Substitutions in a minibinder against the chaperone TorD

The target was the molecular chaperone TorD from Endozoicomonas.

Target sequence: MADFQFSCQLLYQCLHQSPDAGFLEQLKQLAEHGQDGVPENDIDKGLALIAQGLQSLNEATVKHIKADYAELFVGPAELKAAPWASVYLTEEQTLCGEPTLAVKQFYRECGVEIDTGTREPEDHLGLMFAFMAERLAKMVETETDSACLDTQRAVLKDFLSEHVLTWAPHFLDILYDNAQTDVYRGISLLAKGSLEQLATLTEAEFRIARLYR

Starting binder sequence: RKKRIKIGRRFSSRFLLFFRLFLIIKKYRKSGGDPDEADRLARALIRLFNSGEDEEEVDEALEEIEEFLKKA

Folding the sequences together gives this model.
């Protein structure tokens, strides 16, 4: 459970924040320590790609990785991999649609609120990973209380089945295909592998929805 | 009125240190390290990460864990 907590926190930061040189240096060391033999799953493959993308970390590669982040998730051009559920789940392909409101309500029912210092749609996949990291931390803290664990596992199951696994696998394929660096290709596989393992842990269902992007 | 749990904290460089040490502990276990000691260290590390304890006390505990792993 703790490895899922750490992986979710990492994915939040990678998807939601532009990297700087300090972060990339630490990510390089993490990915190198995470390698052990031949990669066997999408998590291992993701860490291997991240390590590969950071082999020659210097000012030029930092700039290239930051540009990839911006083109994928920020703009100003059309985003190559828009990271919000509402973009994929609504015919209008817009921010702040019905999926956004549903996720916001789910957070409220769990006693959670998003506070990033900016106003932003709550159905960003990075924020979904941050929410899951917080739930996993609670499960780790209460590991001896089977009733609390069952409750939090059910919350994660419902969250994944209803709000994440309906669109995120498709988004992650788009991210992989459009990334210009092995860092973001690796992040896509790390996220995909993490969702697969979280689905197994919680018995969540891949309820692939009708997608409009 | 219950205060809501806030998420979306900004990046912290200490998180990556915790994660790296956790992976090192897992590798120690896979390489034939004592599984009970590995589990104890991993739980201590996670408690430190989640505790919000004083930075000096956290740094001292992290140094102890790192020193143990270097000897293994």
């Amino acid at each position: 459970m703790a490895d899922f907590q750490f992986s979710c926190q990492l994915l939040y930061q990678c998807l939601h924040q532009s990297p700087d040189a300090g972060f990339l240096e630490q990510l390089k060391q993490l990915a190198e320590h995470g390698q052990d033999g031949v990669p066997e799953n999408d998590i291992d493959k993701g860490l291997a790609l991240i390590a590969q993308g950071l082999q020659s970390l210097n000012e030029a590669t930092v700039k290239h990785i930051k540009a990839d982040y911006a083109e994928l998730f920020v703009g100003p051009a059309e985003l190559k991999a828009a990271p919000w559920a509402s973009v994929y789940l609504t015919e209008e392909q817009t921010l702040c649609g019905e999926p956004t409101l549903a996720v916001k309500q789910f957070y409220r029912e769990c006693g959670v609120e998003i506070d990033t210092g900016t106003r932003e749609p709550e159905d960003h996949l990075g924020l979904m990973f941050a929410f899951m990291a917080e739930r996993l931390a609670k499960m780790v803290e209460t590991e001896t209380d089977s009733a609390c664990l069952d409750t939090q596992r059910a919350v994660l199951k419902d969250f994944l089945s209803e709000h994440v696994l309906t669109w995120a696998p498709h988004f992650l394929d788009i991210l992989y295909d459009n990334a210009q660096t092995d860092v973001y290709r690796g992040i896509s596989l790390l996220a995909k592998g993490s969702l697969e393992q979280l689905a197994t842990l919680t018995e969540a269902e891949f309820r692939i929805a009708r997608l409009y992007r | 009125r219950k205060k809501r749990i806030k998420i979306g904290r900004r990046f912290s460089s200490r998180f990556l240190l915790f994660f790296r040490l956790f992976l090192i502990i897992k590798k120690y276990r896979k390489s034939g390290g004592d599984p009970d000691e590995a589990d104890r260290l991993a739980r201590a590390l996670i408690r430190l990460f989640n505790s919000g304890e004083d930075e000096e006390e956290v740094d001292e505990a992290l140094e102890e864990i790192e020193e143990f792993l270097k000897k293994a």

All structures and changes in binding described here were computed predictions, unchecked by experiment.

1. The first variant made I5R/S12Q in the starting design. Binder Ile5, on the strand, paired its backbone with target Gly111 and Glu113 and rested against Glu134, while binder Ser12, in the first helix, grazed target Gln13. The pair was predicted to be advantageous and became the baseline. Arg5 kept the backbone pairing and formed a salt bridge with target Glu134, and Gln12 hydrogen-bonded to target Tyr12 and met Gln17. Either longer side chain could have helped by reaching polar partners, but their effects were not separated.

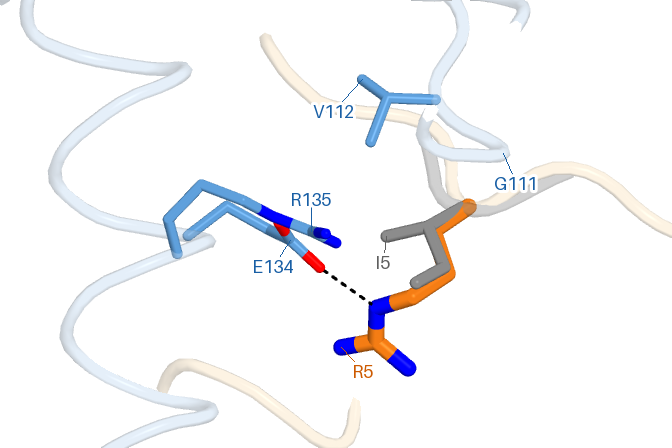
Binder substitution I5R, with the old side chain in gray, the new one in orange, and target Gly111, Val112, Glu134 and Arg135 in blue. Only one of the repeated predictions is pictured each time, with dashes for its possible hydrogen bonds; the discussion ignores those that don't recur across predictions.

2. K6R changed the next strand residue, a lysine lying against target Asp115. The result was a predicted gain, and the substitution was carried forward. Binder Arg6 made a salt bridge with Asp115, perhaps because its broad guanidinium group reached the carboxylate more easily than the lysine amine had.

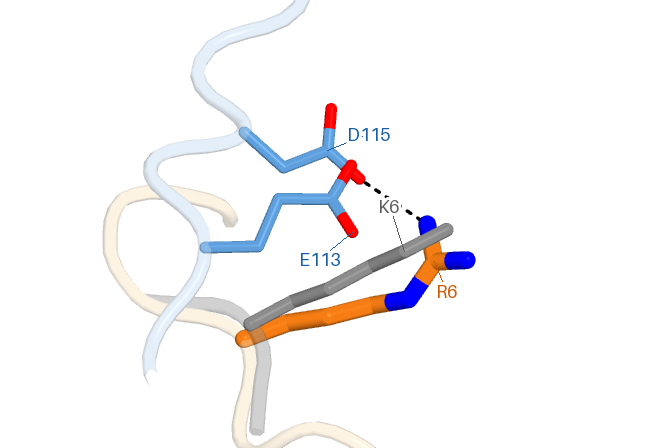
Binder substitution K6R beside target Glu113 and Asp115.

3. R5K/R9E/R47E replaced three binder arginines. Arg5 had formed salt bridges with target Glu134 and Glu141, Arg9 had held target Asp115 through both backbone and side chain, and Arg47, in the second helix, had hydrogen-bonded to the backbone of target Val140. A large predicted loss followed, so the baseline stood. Lys5 kept the bridge to Glu134 but not Glu141, Glu9 only brushed the target, Glu47 had no lasting contact, and the binder shifted position. Placing acids near acidic target residues was a likely cause, though no single substitution could be blamed.

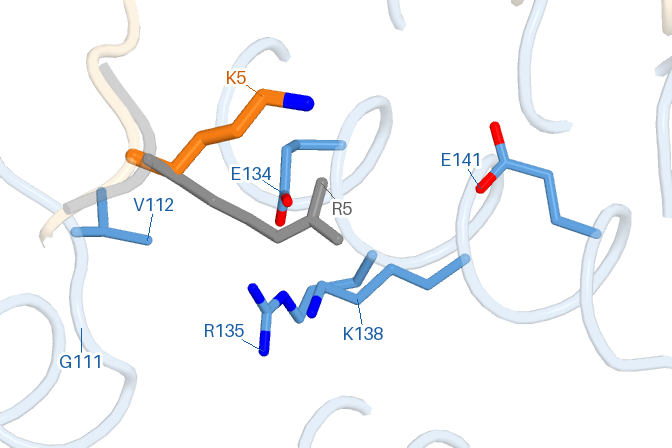
Binder substitution R5K with target Gly111, Val112, Glu134, Arg135, Lys138 and Glu141.

4. F22R put a charge in the first helix, where binder Phe22 had sat against target Ala2 and Phe6. It was predicted to be severely damaging and was dropped. The binder could not be placed reliably on the target, leaving no new contacts to interpret. Losing aromatic packing may have been costly with the surrounding binder residues unchanged.

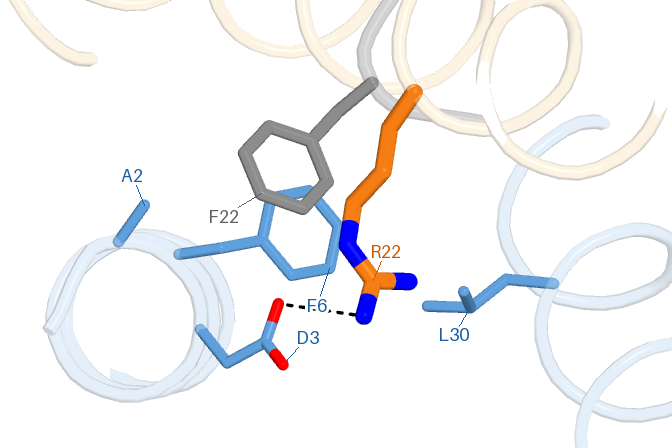
Binder substitution F22R with target Ala2, Asp3, Phe6 and Leu30.

5. F22R/K26L/N50Y combined that substitution with two others. Binder Phe22 had touched target Ala2 and Phe6; Lys26, a helical turn away, had bridged to target Asp3 and touched Phe6; and Asn50, in the second helix, had met target Ala137. This combination gave a predicted gain and became the baseline. Arg22 took over the Asp3 salt bridge, hydrogen-bonded to the Ala2 backbone and stayed against Phe6, while Leu26 met target His33. Tyr50 hydrogen-bonded to target Gln5 and Gln9 and lay on Glu134 and Ala137, spanning separate target helices. Arg22 thus depended on its companions: removing Lys26 may have freed Asp3 for it, or the tyrosine may have outweighed its cost.

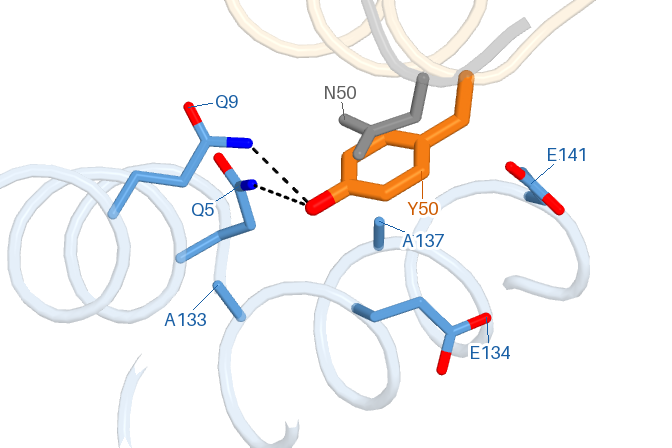
Binder substitution N50Y among target Gln5, Gln9, Ala133, Glu134, Ala137 and Glu141.

6. K27E/R43K altered both helices. Binder Lys27 had hydrogen-bonded to target Gln29 and touched His33, and binder Arg43 had rested on target Val140 and bridged to Glu143. The pair was predicted to be tolerated, with no clear change, and was not adopted. Glu27 hydrogen-bonded to His33, and Lys43 reproduced the arginine's contacts. One polar contact apparently stood in for another.

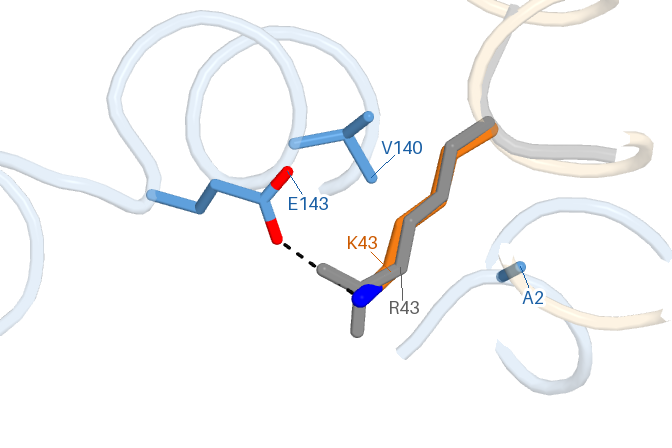
Binder substitution R43K near target Ala2, Val140 and Glu143.

7. F19I shrank a first-helix residue that nestled among target Phe6, Leu10, Phe23, Gln26, Leu27 and Leu30. The substitution was predicted to be damaging, and the baseline was retained. Binder Ile19 reached only Phe6 and Phe23, and binder Leu16 and Arg20 lost contacts with target Gln26. The shorter, branched side chain probably filled this largely hydrophobic patch less well than the ring.

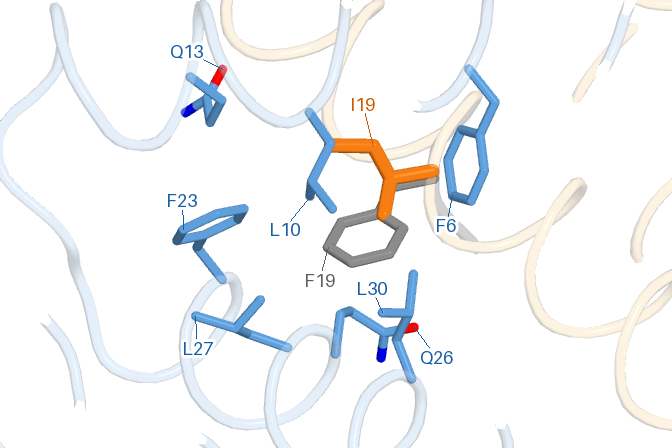
Binder substitution F19I among target Phe6, Leu10, Gln13, Phe23, Gln26, Leu27 and Leu30.

8. A42P/R43P/R47M fell within the second helix. Binder Ala42 had skimmed target Ala2, while Arg43 and Arg47 had each contacted target Val140 and formed a salt bridge with Glu143. The variant brought a predicted loss and was set aside. Pro42 remained marginal, Pro43 kept only the Val140 contact, and Met47 had no stable partner. The missing salt bridges were a plausible cause. Proline, which lacks the amide hydrogen used in helical hydrogen bonds, may also have strained the helix.

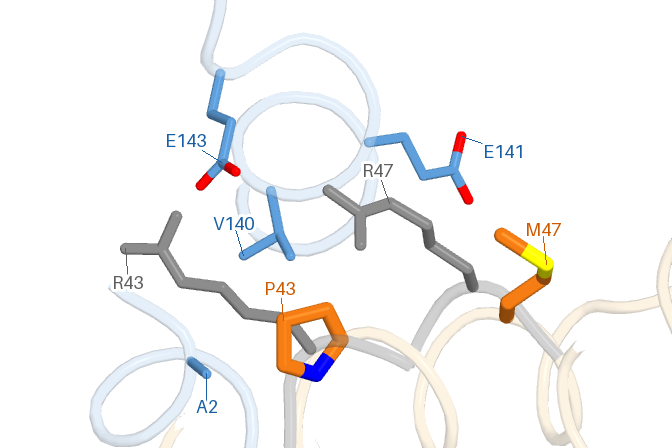
Binder substitutions R43P/R47M with target Ala2, Val140, Glu141 and Glu143.

9. R43K was then made alone, at the binder arginine touching target Val140 and Glu143. Predicted binding was essentially unchanged, and the baseline stayed. Lys43 preserved both the packing and the salt bridge, suggesting that either positive side chain could serve here.

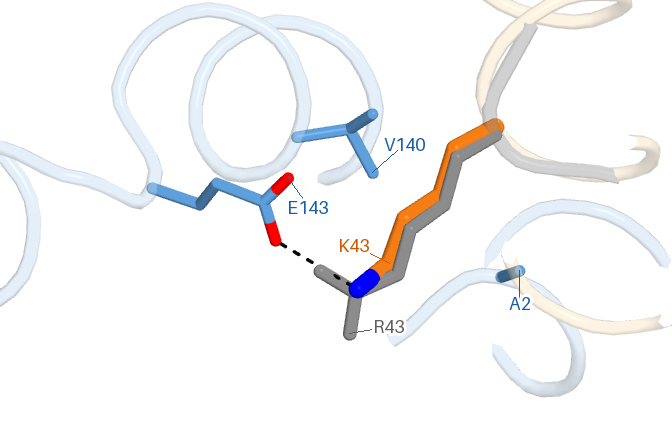
Binder substitution R43K alongside target Ala2, Val140 and Glu143.

10. F11Q/R43K joined the same exchange beside target Val140 and Glu143 to one at binder Phe11, a first-helix residue that by then had no persistent target contact. Predicted to be advantageous, this variant became the baseline. Gln11 lightly touched target Gln9 and Gln13, and Lys43 kept the existing contacts. Elsewhere, binder Tyr50 gained hydrogen bonds to the backbone of target Ala133 and Glu134, and binder Arg6 settled against target Glu113. Since R43K alone had been neutral, F11Q probably made the difference, although its own faint contacts did not explain how.

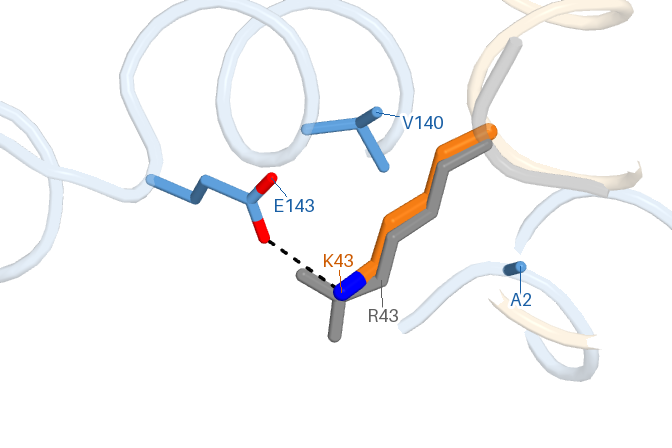
Target Ala2, Val140 and Glu143 around binder substitution R43K.

11. K27E/D36E changed binder Lys27, which contacted target Gln29 and His33, and binder Asp36, a second-helix residue without a regular target partner. There was neither a predicted gain nor a loss, and the pair was not kept. Glu27 only grazed His33, Glu36 remained unengaged, and binder Lys30 came to rest on His33. The hydrogen bond to Gln29 again appeared dispensable.

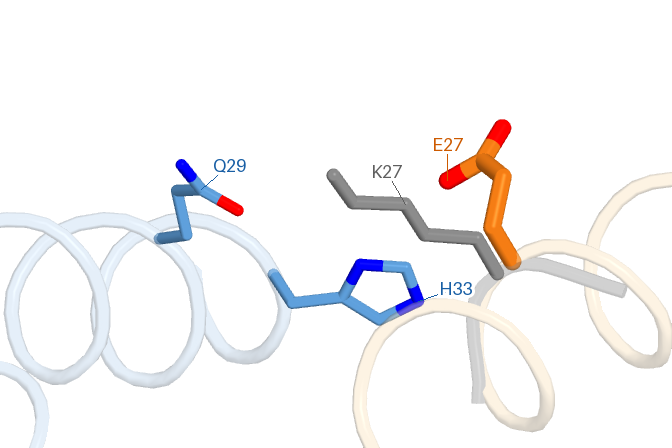
Binder substitution K27E beside target Gln29 and His33.

12. F19I/A42K replaced the binder ring in the hydrophobic patch around target Phe6, Leu10 and Phe23, together with the alanine that skimmed target Ala2. The combination was predicted to be tolerated but did not displace the baseline. Ile19 touched only target Phe6 and Gln26, whereas Lys42 lay against Ala2 and formed a salt bridge with target Asp3. That bridge may have offset the poorer packing, though A42K was never tried alone and the baseline had changed since variant 7.

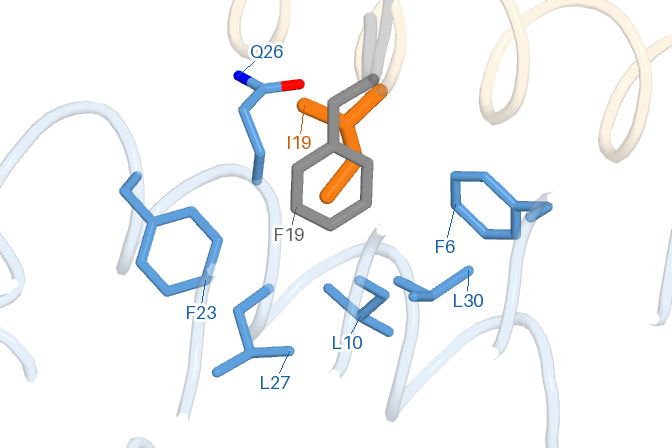
Binder substitution F19I with target Phe6, Leu10, Phe23, Gln26, Leu27 and Leu30.

13. R5E/I7V returned to the strand. Binder Arg5 had bridged to target Glu134 and Glu141 while close to the like-charged Arg135, and binder Ile7 had fitted against target Val112, Ile114, Ala130, Phe131 and Glu134. The predicted effect was neutral, leaving the baseline in place. Glu5 lost the salt bridges and sat near the negative Glu134, and Val7 no longer reached Phe131, yet both kept their backbone hydrogen bonds. Strand pairing may therefore have mattered more than the charge at position 5, and relief of repulsion from Arg135 could have helped.

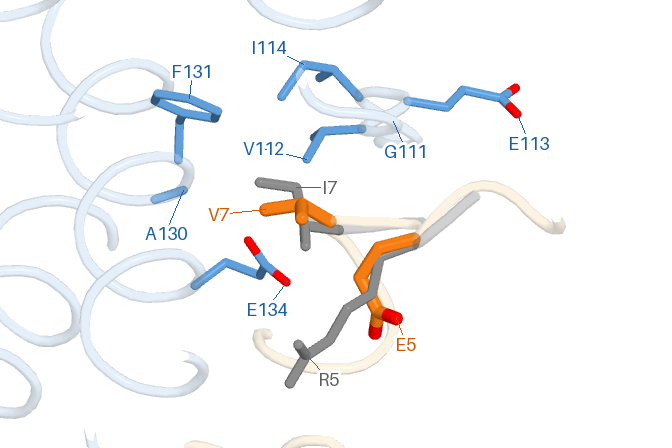
Binder substitutions R5E/I7V with target Gly111, Val112, Glu113, Ile114, Ala130, Phe131 and Glu134.

14. L48V shortened a second-helix leucine that made no sustained contact with the target. It was predicted to be tolerated and was not carried forward. Binder Val48 also stayed off the interface, which probably explained the lack of change.

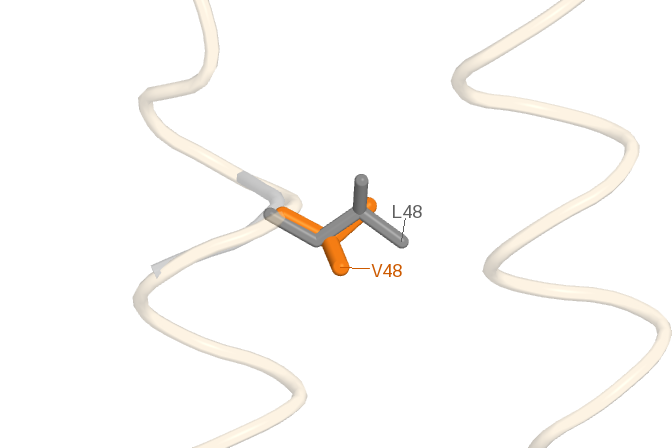
Binder substitution L48V, with no target residue near enough to be drawn.

15. R5W/F49T exchanged binder Arg5, the salt-bridge partner of target Glu134 and Glu141, and binder Phe49, which leaned on target Gln9 from the second helix. The outcome was a predicted loss, and the baseline held. Trp5 retained the backbone pairing and Glu134 packing without the bridges, while Thr49 scarcely reached Gln9. Because variant 13 had tolerated losing those bridges, the bulk of tryptophan or removal of the Phe49 ring seemed a likelier cause.

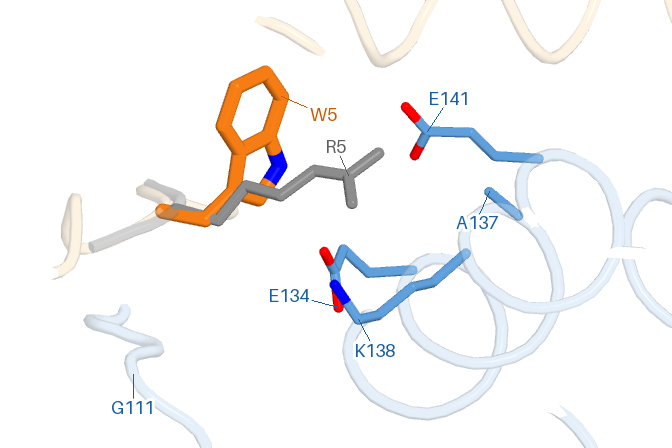
Binder substitution R5W with target Gly111, Glu134, Ala137, Lys138 and Glu141.

16. R4T altered the loop before the strand, where binder Arg4 touched target Gly111 and lay near the positive Arg108. Predicted binding stayed about level, so the baseline was kept. Thr4 made only glancing contact with target Gly111 and Glu113. Reduced repulsion may have balanced the lost packing, or the position may simply have contributed little.

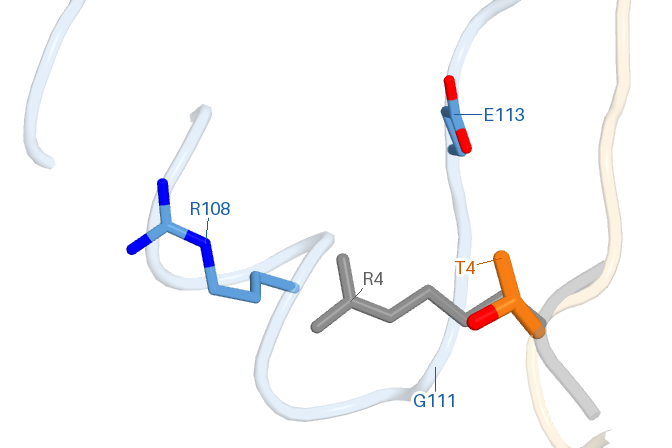
Binder substitution R4T near target Arg108, Gly111 and Glu113.

The best design overall was variant 10, which carried I5R/K6R/F11Q/S12Q/F22R/K26L/R43K/N50Y. It showed a large predicted gain over the start, with a confidently modelled interface.

Final binder sequence: RKKRRRIGRRQQSRFLLFFRLRLIILKYRKSGGDPDEADRLAKALIRLFYSGEDEEEVDEALEEIEEFLKKA

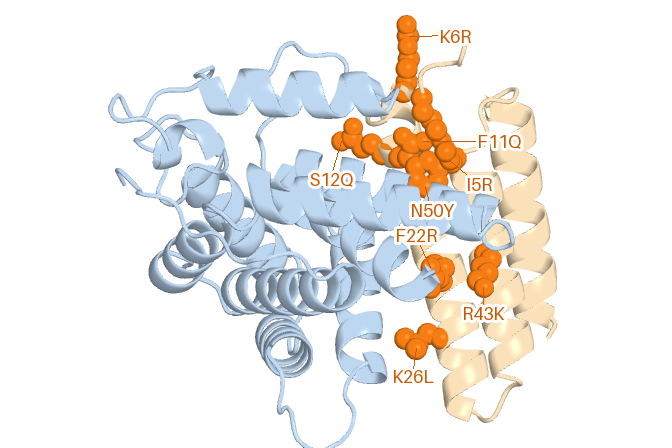
The whole final complex, with the target in pale blue, the binder in pale orange and the side chains that differ from the start as orange spheres.

Against this target, the predictions favored a binder strand whose backbone paired with target Gly111, Glu113 and Asp115, with a branched hydrophobic residue at position 7 and arginine at 6. They also favored aromatic rings on the helices: binder Phe15 and Phe19 against the patch around target Leu10 and Phe23, and Tyr50 linking target Gln5 and Gln9 to Glu134. Positive side chains suited the surrounding acids, with binder Arg9 at target Asp115, binder Arg47 and either lysine or arginine at 43 beside target Glu143, and binder Arg22 at target Asp3, the last favored only alongside Leu26 and Tyr50. Glutamine appeared preferable to phenylalanine at binder position 11, while positions 4, 5, 27, 36 and 48 allowed some variation.

The predictions argued against shrinking binder Phe19 without compensation and against introducing Arg22 alone. With less certainty, because the substitutions came in groups, they also disfavored acids at binder positions 9 and 47, prolines in the second helix, and tryptophan at 5 together with loss of the ring at 49.